Client: The target is a META domain-containing protein from Variovorax, possibly just one domain of it: MRTLQHIRRCAFAAAALGIALPAALAQSAAPEFPAEAVALTPETLKGLNGKKFVGTRMDGTGWTMDFGPDDYFRLAYRRGGTGAGPGGGIFDGTVRLDGTKLCQDMRKALESRCNEVRLKGNELFYQRGSNGEIVVLTAQ

The starting design is a 77-residue minibinder: MNKILSEKEREEFEKLLKKASKLFNELLAKGKLTPSQGNMIESMLFHLAGLPNPTELHFEQAEILYEIIKEIAKQPQ

Predicted starting complex, target first:
């Protein structure tokens, strides 16, 4: 029988309701998009072609996003680092816009994911739908 | 005794992951997941979907993951 049990994990990190926390959080991950970051348009999405965007999630997982012709995209991830490498994973497919969201249609057995994305210069701000984290990726 | 899935079993495994991913996306859209739940489920879906040679144990893990997602879906909003 494979019934999952309730697992009580140790309470950690009661968020310190504090006066200075916004500044500390701004150093690790912004909870909102910067005002200057704008949604992609078909034109600016095509402008990403040939660029490699690199960033790191709050948990240390490194991401590399590549965009290419015919709306191609590739996400490589690796714990404890950036870019693709031994021990990492790669997902690829195509991208399309749905309003302000970038939709990633994967080749593998996953449903499409549509996430809010903004662009400011050579920085791509990607909000994870799964947990709300905004990952900042910089063009290399 | 952790046997690599046959081609037919792999097809069923992939169908299961697609169902799980679809339900997961629906829960995200409805705001029914905590950030911790969302991160954990997404990470496991990506892990299982990315395996080059999934095994019977991985299939069981996918079944358990799908059951977890369904249980969350049953909770009152």
């Amino acid at each position: 029988m494979r019934t999952l049990q309730h697992i009580r994990r140790c309470a950690f990190a009661a968020a310190a309701l504090g006066i200075a926390l916004p500044a500390a959080l701004a150093q690790s991950a912004a909870p909102e998009f910067p005002a200057e970051a704008v949604a992609l348009t078909p034109e600016t999405l095509k402008g990403l072609n040939g660029k490699k965007f690199v960033g790191t999630r709050m948990d240390g997982t490194g991401w590399t996003m590549d965009f290419g012709p015919d709306d191609y995209f590739r996400l490589a991830y690796r714990r404890g680092g950036t870019g693709a490498g031994p021990g990492g994973g790669i997902f690829d497919g195509t991208v399309r816009l749905d309003g302000t969201k970038l939709c990633q249609d994967m080749r593998k057995a996953l449903e499409s994911r549509c996430n809010e994305v903004r662009l400011k210069g050579n920085e791509l701000f990607y909000q994870r739908g799964s947990n709300g984290e905004i990952v900042v990726l910089t063009a290399q | 005794m952790n046997k690599i899935l046959s081609e037919k079993e792999r097809e069923e495994f992939e169908k299961l992951l697609k169902k799980a991913s679809k339900l997961f996306n629906e829960l995200l859209a409805k705001g029914k997941l905590t950030p911790s739940q969302g991160n954990m489920i997404e990470s496991m879906l990506f892990h299982l979907a990315g395996l080059p040679n999934p095994t019977e144990l991985h299939f069981e893990q996918a079944e358990i993951l799908y059951e977890i997602i369904k249980e969350i879906a049953k909770q009152p909003q």

Where do they meet?

Consultant: At a patch of target strands carrying Y77, F91, R113 and R128, and at nearby loops. Binder helix 1 runs along target A109 to E111, while helix 2 reaches F91, the arginines, S130 and N131. These structures and binding outcomes are all predictions, with no affinity measurements behind them. Each variant edits the incumbent, the best binder so far.

Client: What do N39D and A49G do? In helix 2, N39 hydrogen-bonds to target R128 and touches N131, while A49 rests against target L110.

Consultant: The pair is predicted to improve binding and becomes the incumbent. D39 forms salt bridges with target R57 and R128, though it also nears the like-charged D59. G49 only brushes target F91 and A109, and binder K18 loses its salt bridge to target E111. Charge pairing or extra room could explain the gain.

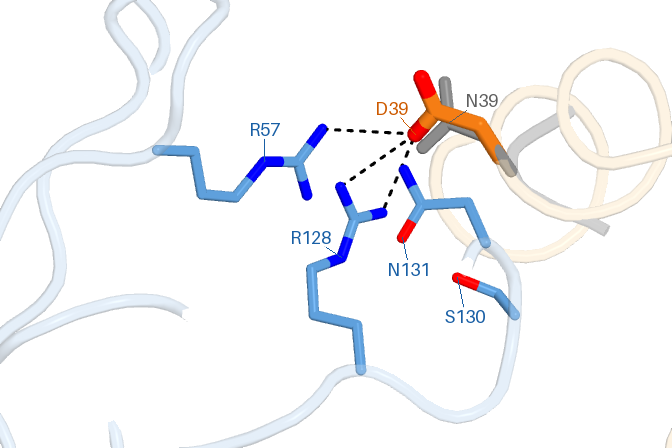
N39D near target R57 and R128, with the old side chain gray, the new one orange and target residues blue. Throughout, dashed lines are the polar contacts of just the one model drawn; the text goes by what most predictions agree on, which may be fewer bonds.

Client: And L17W with F46L? L17, in helix 1, grazes target A109 and L110. F46, in helix 2, contacts target Y77, F91, L110 and R113, and has a backbone hydrogen bond to Y77.

Consultant: Computed binding goes down sharply, and no reliable pose emerges. Leucine may underfill the aromatic patch, or tryptophan may crowd the loop.

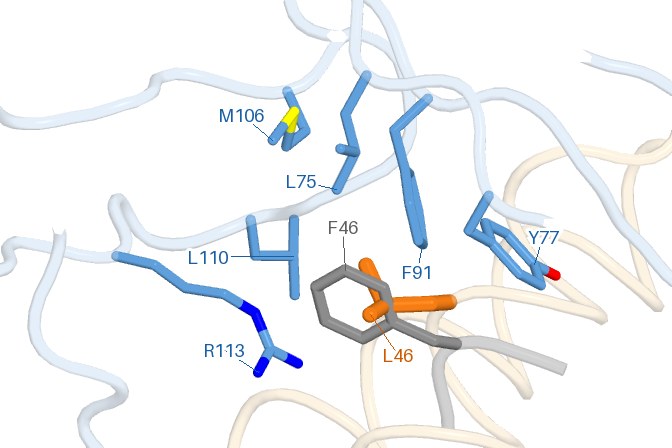
F46L among target Y77, F91, L110 and R113.

Client: What about S6T, in a loop with no lasting target contact?

Consultant: It is computed to be favorable and is kept. T6 makes no lasting contact either, so the interface doesn't explain the gain.

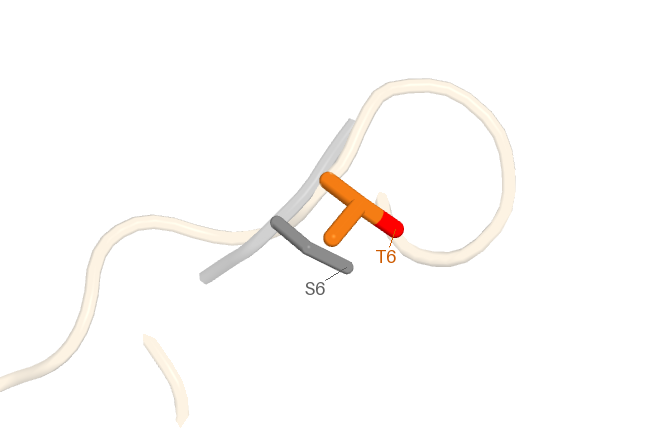
S6T, with no target residue close enough to draw.

Client: Next, G38R and L51I. G38, in helix 2, skims target S130, and loop residue L51 skims target K108.

Consultant: This variant is predicted to bind far more weakly, and its placement is uncertain. Arginine may bring too much bulk and positive charge near target R128, although L51I could contribute.

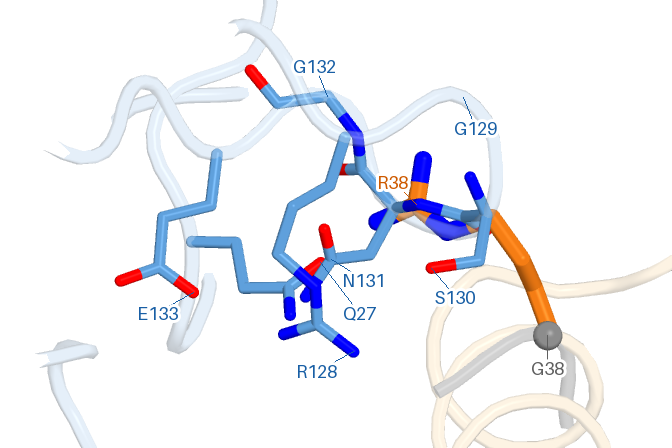
G38R near target R128, S130 and N131, with the variant laid onto the earlier design's pose.

Client: H47F? This helix 2 histidine lies against target P86 and has a backbone hydrogen bond to Y77.

Consultant: That is predicted to impair binding. F47 loses both interactions and only grazes target Y77, which suggests the smaller, polar ring fits this spot better.

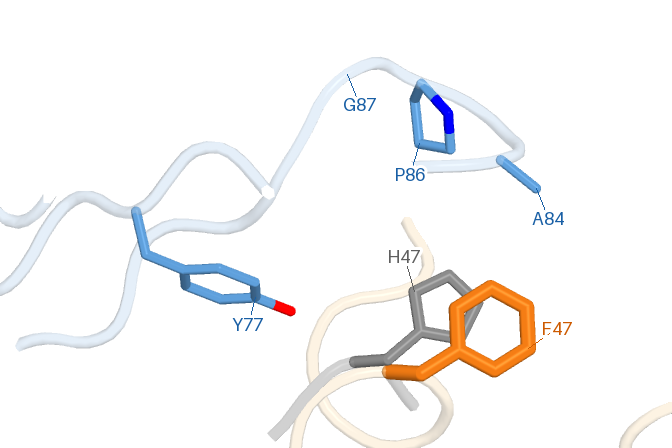
H47F beside target Y77 and P86.

Client: How about S43N, where the helix 2 serine hydrogen-bonds to target R57?

Consultant: Computed binding goes up, so N43 joins the incumbent. It bonds to the same arginine. The amide may reach it more comfortably, but the contacts show no clear difference.

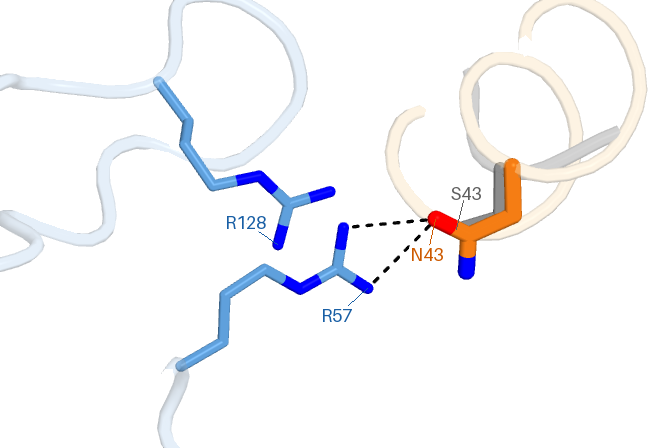
S43N near target R57 and R128.

Client: Take E42W with L51M. E42, in helix 2, makes salt bridges to target R113 and R128 and a hydrogen bond to S130. L51 now has no regular contact.

Consultant: The combination is computed to be strongly unfavorable, with no dependable model of the complex. Replacing a carboxylate between arginines with a bulky neutral ring is the likelier cause, though it isn't isolated.

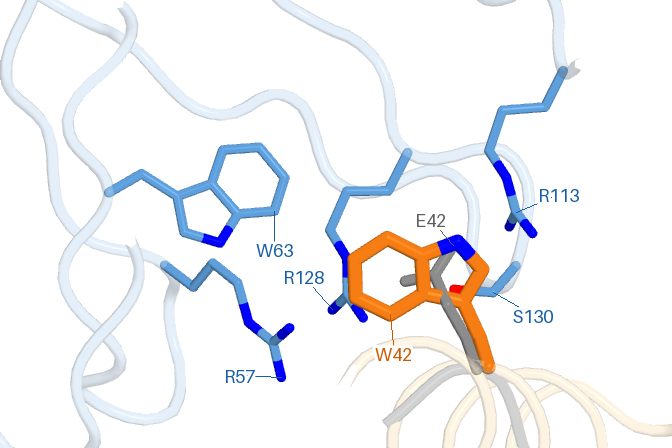
E42W among target R57, R113, R128 and S130.

Client: S21K and N43Q? S21, in helix 1, touches target L110 and hydrogen-bonds to the E111 backbone. N43 bonds to target R57.

Consultant: Predicted binding is much weaker, and the binder's position is unresolved. Both edits lengthen side chains that make close hydrogen bonds, so either might overshoot its partner.

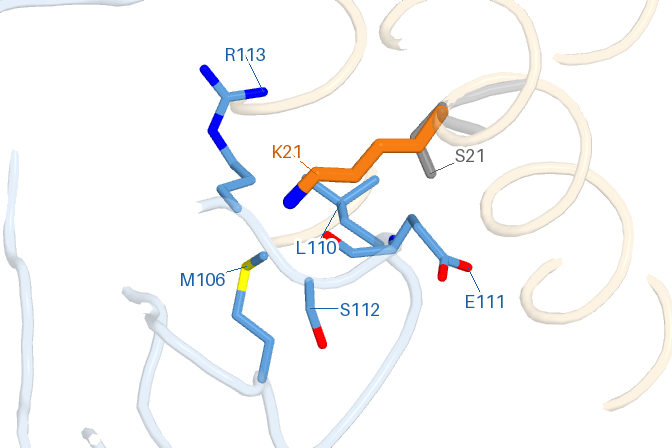
S21K near target L110 and E111, with the variant laid onto the earlier design's pose.

Client: What of D39N with L57E? D39 pairs with target R57 and R128, while binder L57, in helix 3, stays clear of the target.

Consultant: Computed binding is essentially unchanged, and the incumbent stays. N39 hydrogen-bonds to target R128 and still touches N131, while E57 makes no sustained contact. The charge at 39 therefore looks dispensable, unless L57E compensates.

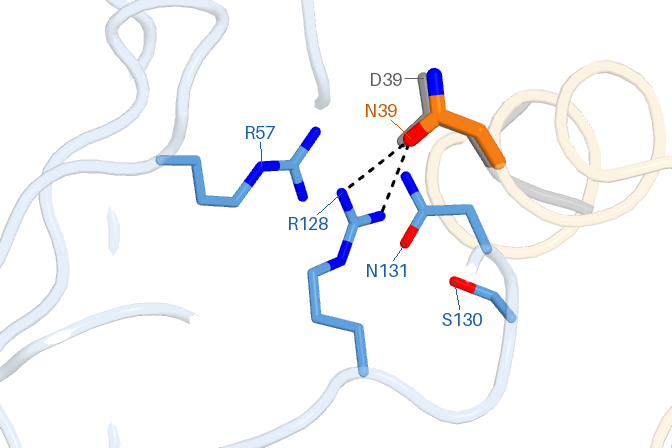
D39N near target R57, R128 and N131.

Client: Consider E14S and G49E. E14, in helix 1, lightly touches target K108 and A109, and G49 does the same with target F91 and A109.

Consultant: Together they are predicted to impair binding severely, leaving no trustworthy pose. Glutamate at 49 may force a charge into a tight, largely nonpolar space, though E14S may also matter.

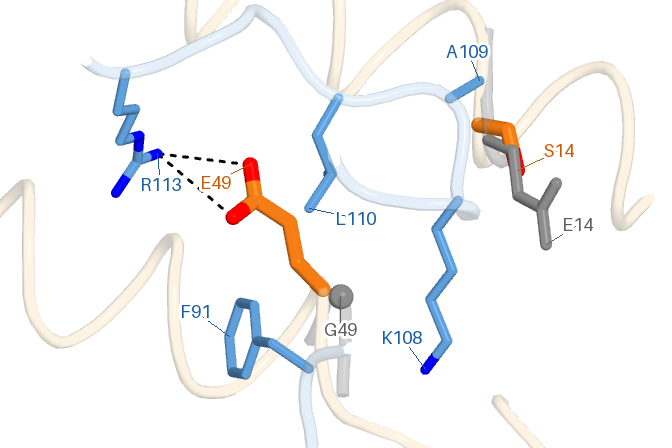
G49E and E14S near target F91, K108, A109 and L110.

Client: And K18W with S21Y? K18, in helix 1, touches target E111, and its backbone hydrogen-bonds to that of A109. S21 contacts target L110 and the E111 backbone.

Consultant: Computed binding falls steeply, and no convincing complex forms. Large rings here plausibly keep the helix too far from the loop's backbone.

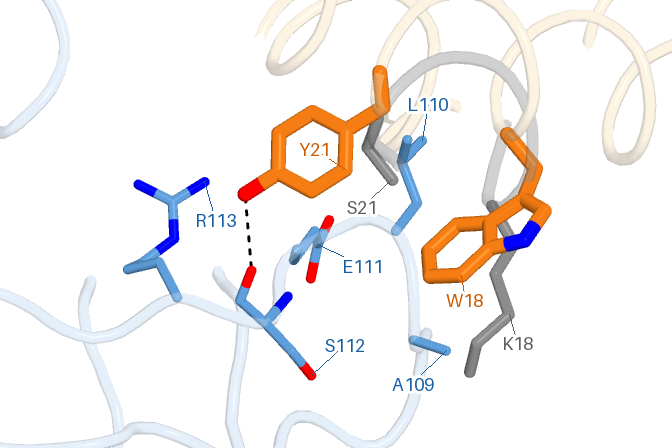
S21Y and K18W along target A109 to R113.

Client: E14Y, then, replacing the glutamate that brushes target K108 and A109?

Consultant: The variant is predicted to bind about as tightly as the incumbent and isn't adopted. Y14 sits more fully against both residues. Binder K18 gains contact with target L110 but loses its backbone bond to A109, so the changes may cancel.

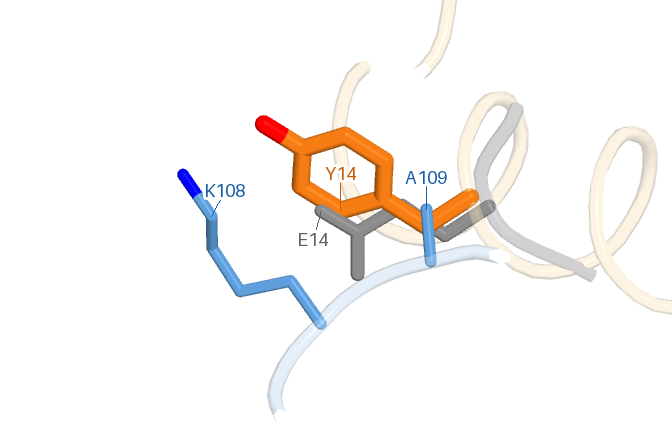
E14Y beside target K108 and A109.

Client: What happens with F46Q and L51F? F46 meets target Y77, F91, L110 and R113, whereas L51 has no settled partner.

Consultant: They are computed to be highly unfavorable. Q46 keeps target Y77 and F91 but loses L110 and R113. F51 just skims target K108, and binder S21 gains contact with E111. A flexible polar side chain probably covers this patch poorly, though L51F may share responsibility.

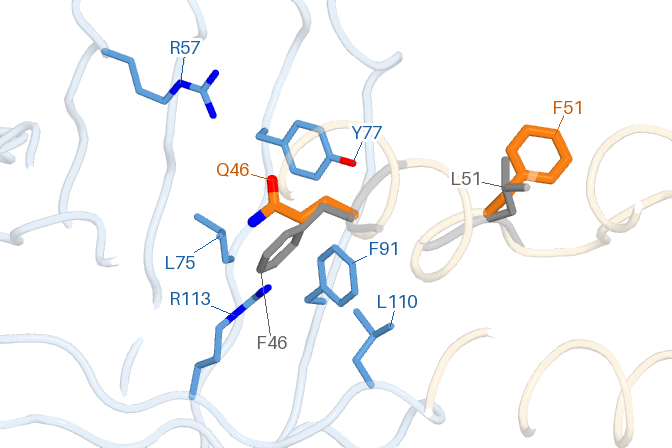
F46Q and L51F, with target Y77, F91, L110 and R113.

Client: G50I? That helix 2 glycine lies just within reach of target G89, I90 and F91.

Consultant: Computed binding drops a long way. I50 presses against target Y77, G89 and F91, and the binder shifts. Binder S21 gains contact with target E111 and N25 bonds to R113, but F46 loses Y77 entirely. The added bulk seems to displace a more valuable interaction.

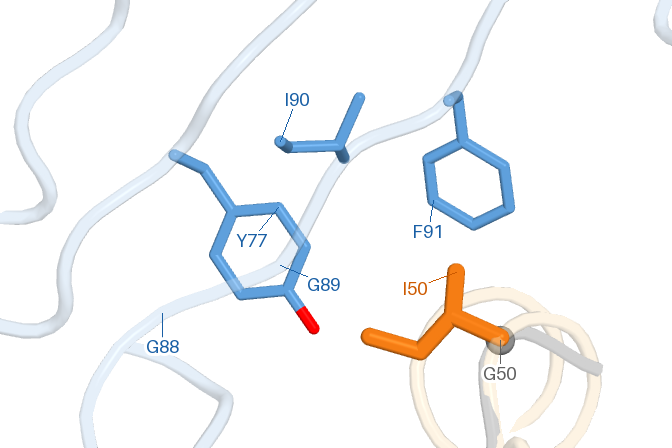
G50I near target Y77, G89 and F91, with the old binder laid onto the new pose.

Client: How do F24Y and F46W fare? F24, in helix 1, grazes target R113 and S130, and F46 sits among target Y77, F91, L110 and R113.

Consultant: This variant is predicted to bind more tightly and takes over as incumbent. W46 retains target Y77, F91 and R113, gives up L110, and reaches W63, L75 and P86. Y24 only grazes target S130. Binder L17 now rests against target L110, while binder L28, D39 and E42 lose some packing. The larger ring at 46 likely fills the patch better, but its effect isn't separated from F24Y.

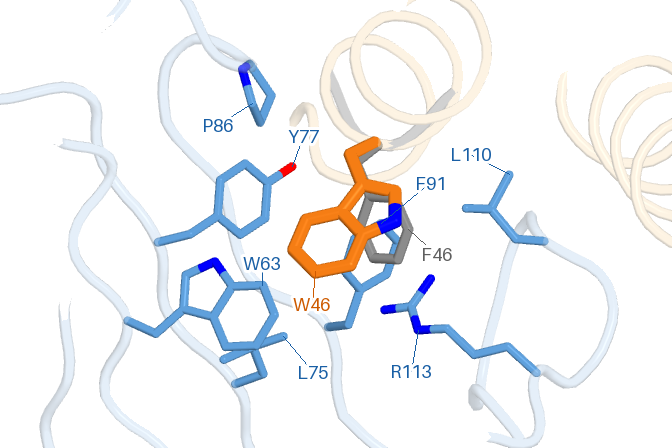
F46W among target W63, L75, Y77, P86 and F91, with the old binder laid onto the new pose.

Client: E9L with E14R? Both are in helix 1, where E9 has no persistent contact and E14 leans on target A109.

Consultant: Binding is predicted to be greatly impaired. L9 stays out of contact and R14 still touches target A109. Binder R10 leaves the like-charged target K108, but binder L17 loses L110 and W46 loses R113. A more positive helix near K108 might be responsible.

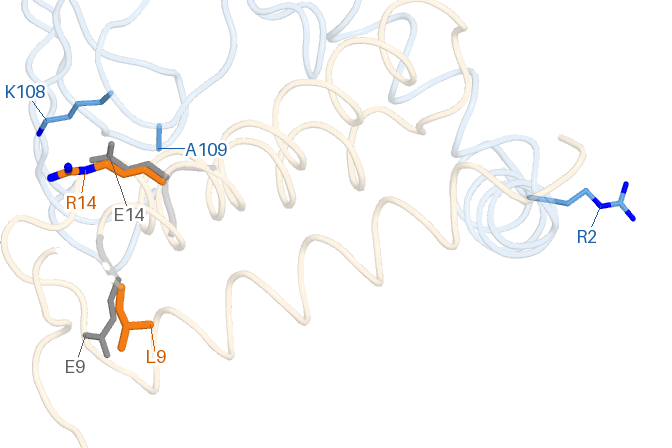
E14R and E9L, with target R2, K108 and A109.

Client: G38H and E63Y? G38 is close to target S130, and binder E63, in helix 3, has no regular target partner.

Consultant: The pair is computed to be very unfavorable, with no well-defined pose. As with arginine, position 38 may lack room, although both variants carry another edit.

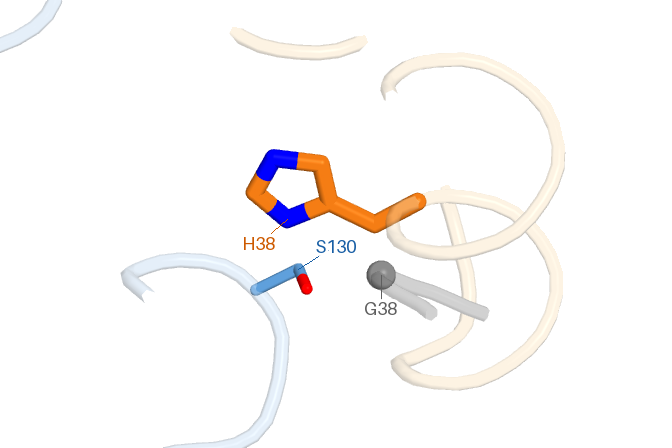
G38H beside target S130.

Client: What about K22Q and I68V? K22, in helix 1, lies against target E111, while I68, in helix 3, is off the interface.

Consultant: Computed binding goes down substantially. Q22 still touches target E111, V68 remains apart, and binder L17 loses target L110. The contacts explain little, but lost charge attraction or looser packing within the binder might contribute.

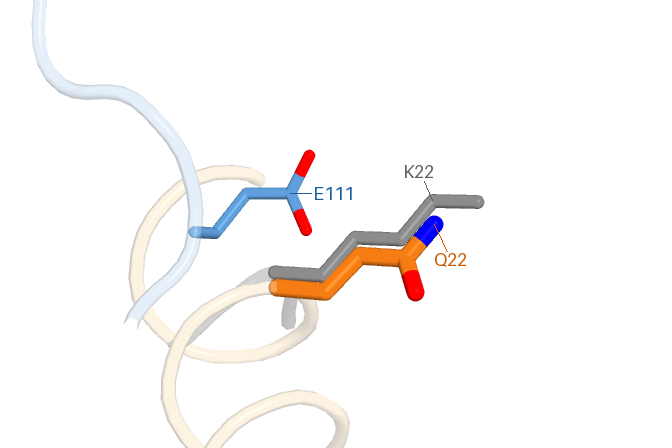
K22Q beside target E111.

Client: And S21T with I64L? S21 touches target L110 and bonds to the E111 backbone, whereas I64, in helix 3, makes no lasting target contact.

Consultant: This variant is predicted to bind much more weakly. T21 touches target E111 but loses L110 and the hydrogen bond, and L64 stays apart. Binder E42 gains a salt bridge to target R113, yet binder L17 loses L110, and K18 and N25 lose their bonds to the target backbone. Even an added methyl group may unseat helix 1, though I64L could play a part.

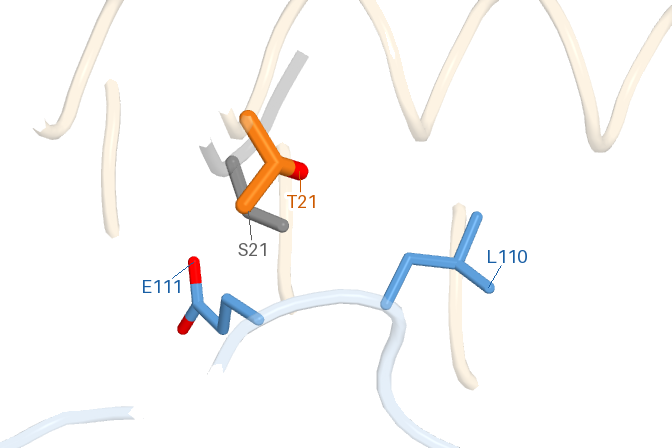
S21T beside target L110 and E111.

Client: Which design comes out best overall?

Consultant: The one carrying S6T, F24Y, N39D, S43N, F46W and A49G. It has a confidently modelled interface and is predicted to bind far more tightly than the start: MNKILTEKEREEFEKLLKKASKLYNELLAKGKLTPSQGDMIENMLWHLGGLPNPTELHFEQAEILYEIIKEIAKQPQ

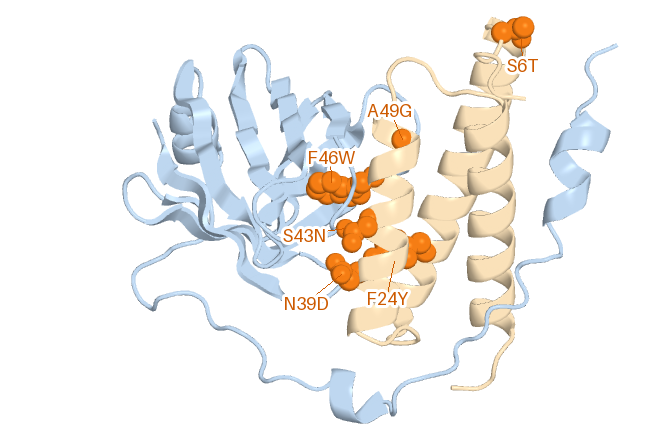
The final complex, with the target pale blue, the binder pale orange and side chains that differ from the start as orange spheres.

Client: So what does this target want from a binder?

Consultant: The predictions favor a large aromatic at binder position 46, with tryptophan spanning target W63, L75, Y77, P86, F91 and R113. Beside it they favor polar partners for target R57 and R128: glutamate at 42, asparagine at 43, and aspartate at 39, where asparagine also seems tolerated. Histidine is preferred to phenylalanine at 47.

Along target A109 to S112, they favor a close-fitting helix 1, with L17 against L110, serine at 21, K18 and K22 beside E111, and hydrogen bonds from K18, S21 and N25 to the target backbone.

They disfavor bulk at 50 and probably at 21, 38 and 49, as well as leucine or glutamine at 46 and perhaps arginine at 14. Apart from position 50, those cautions rest on paired edits, so they are less certain.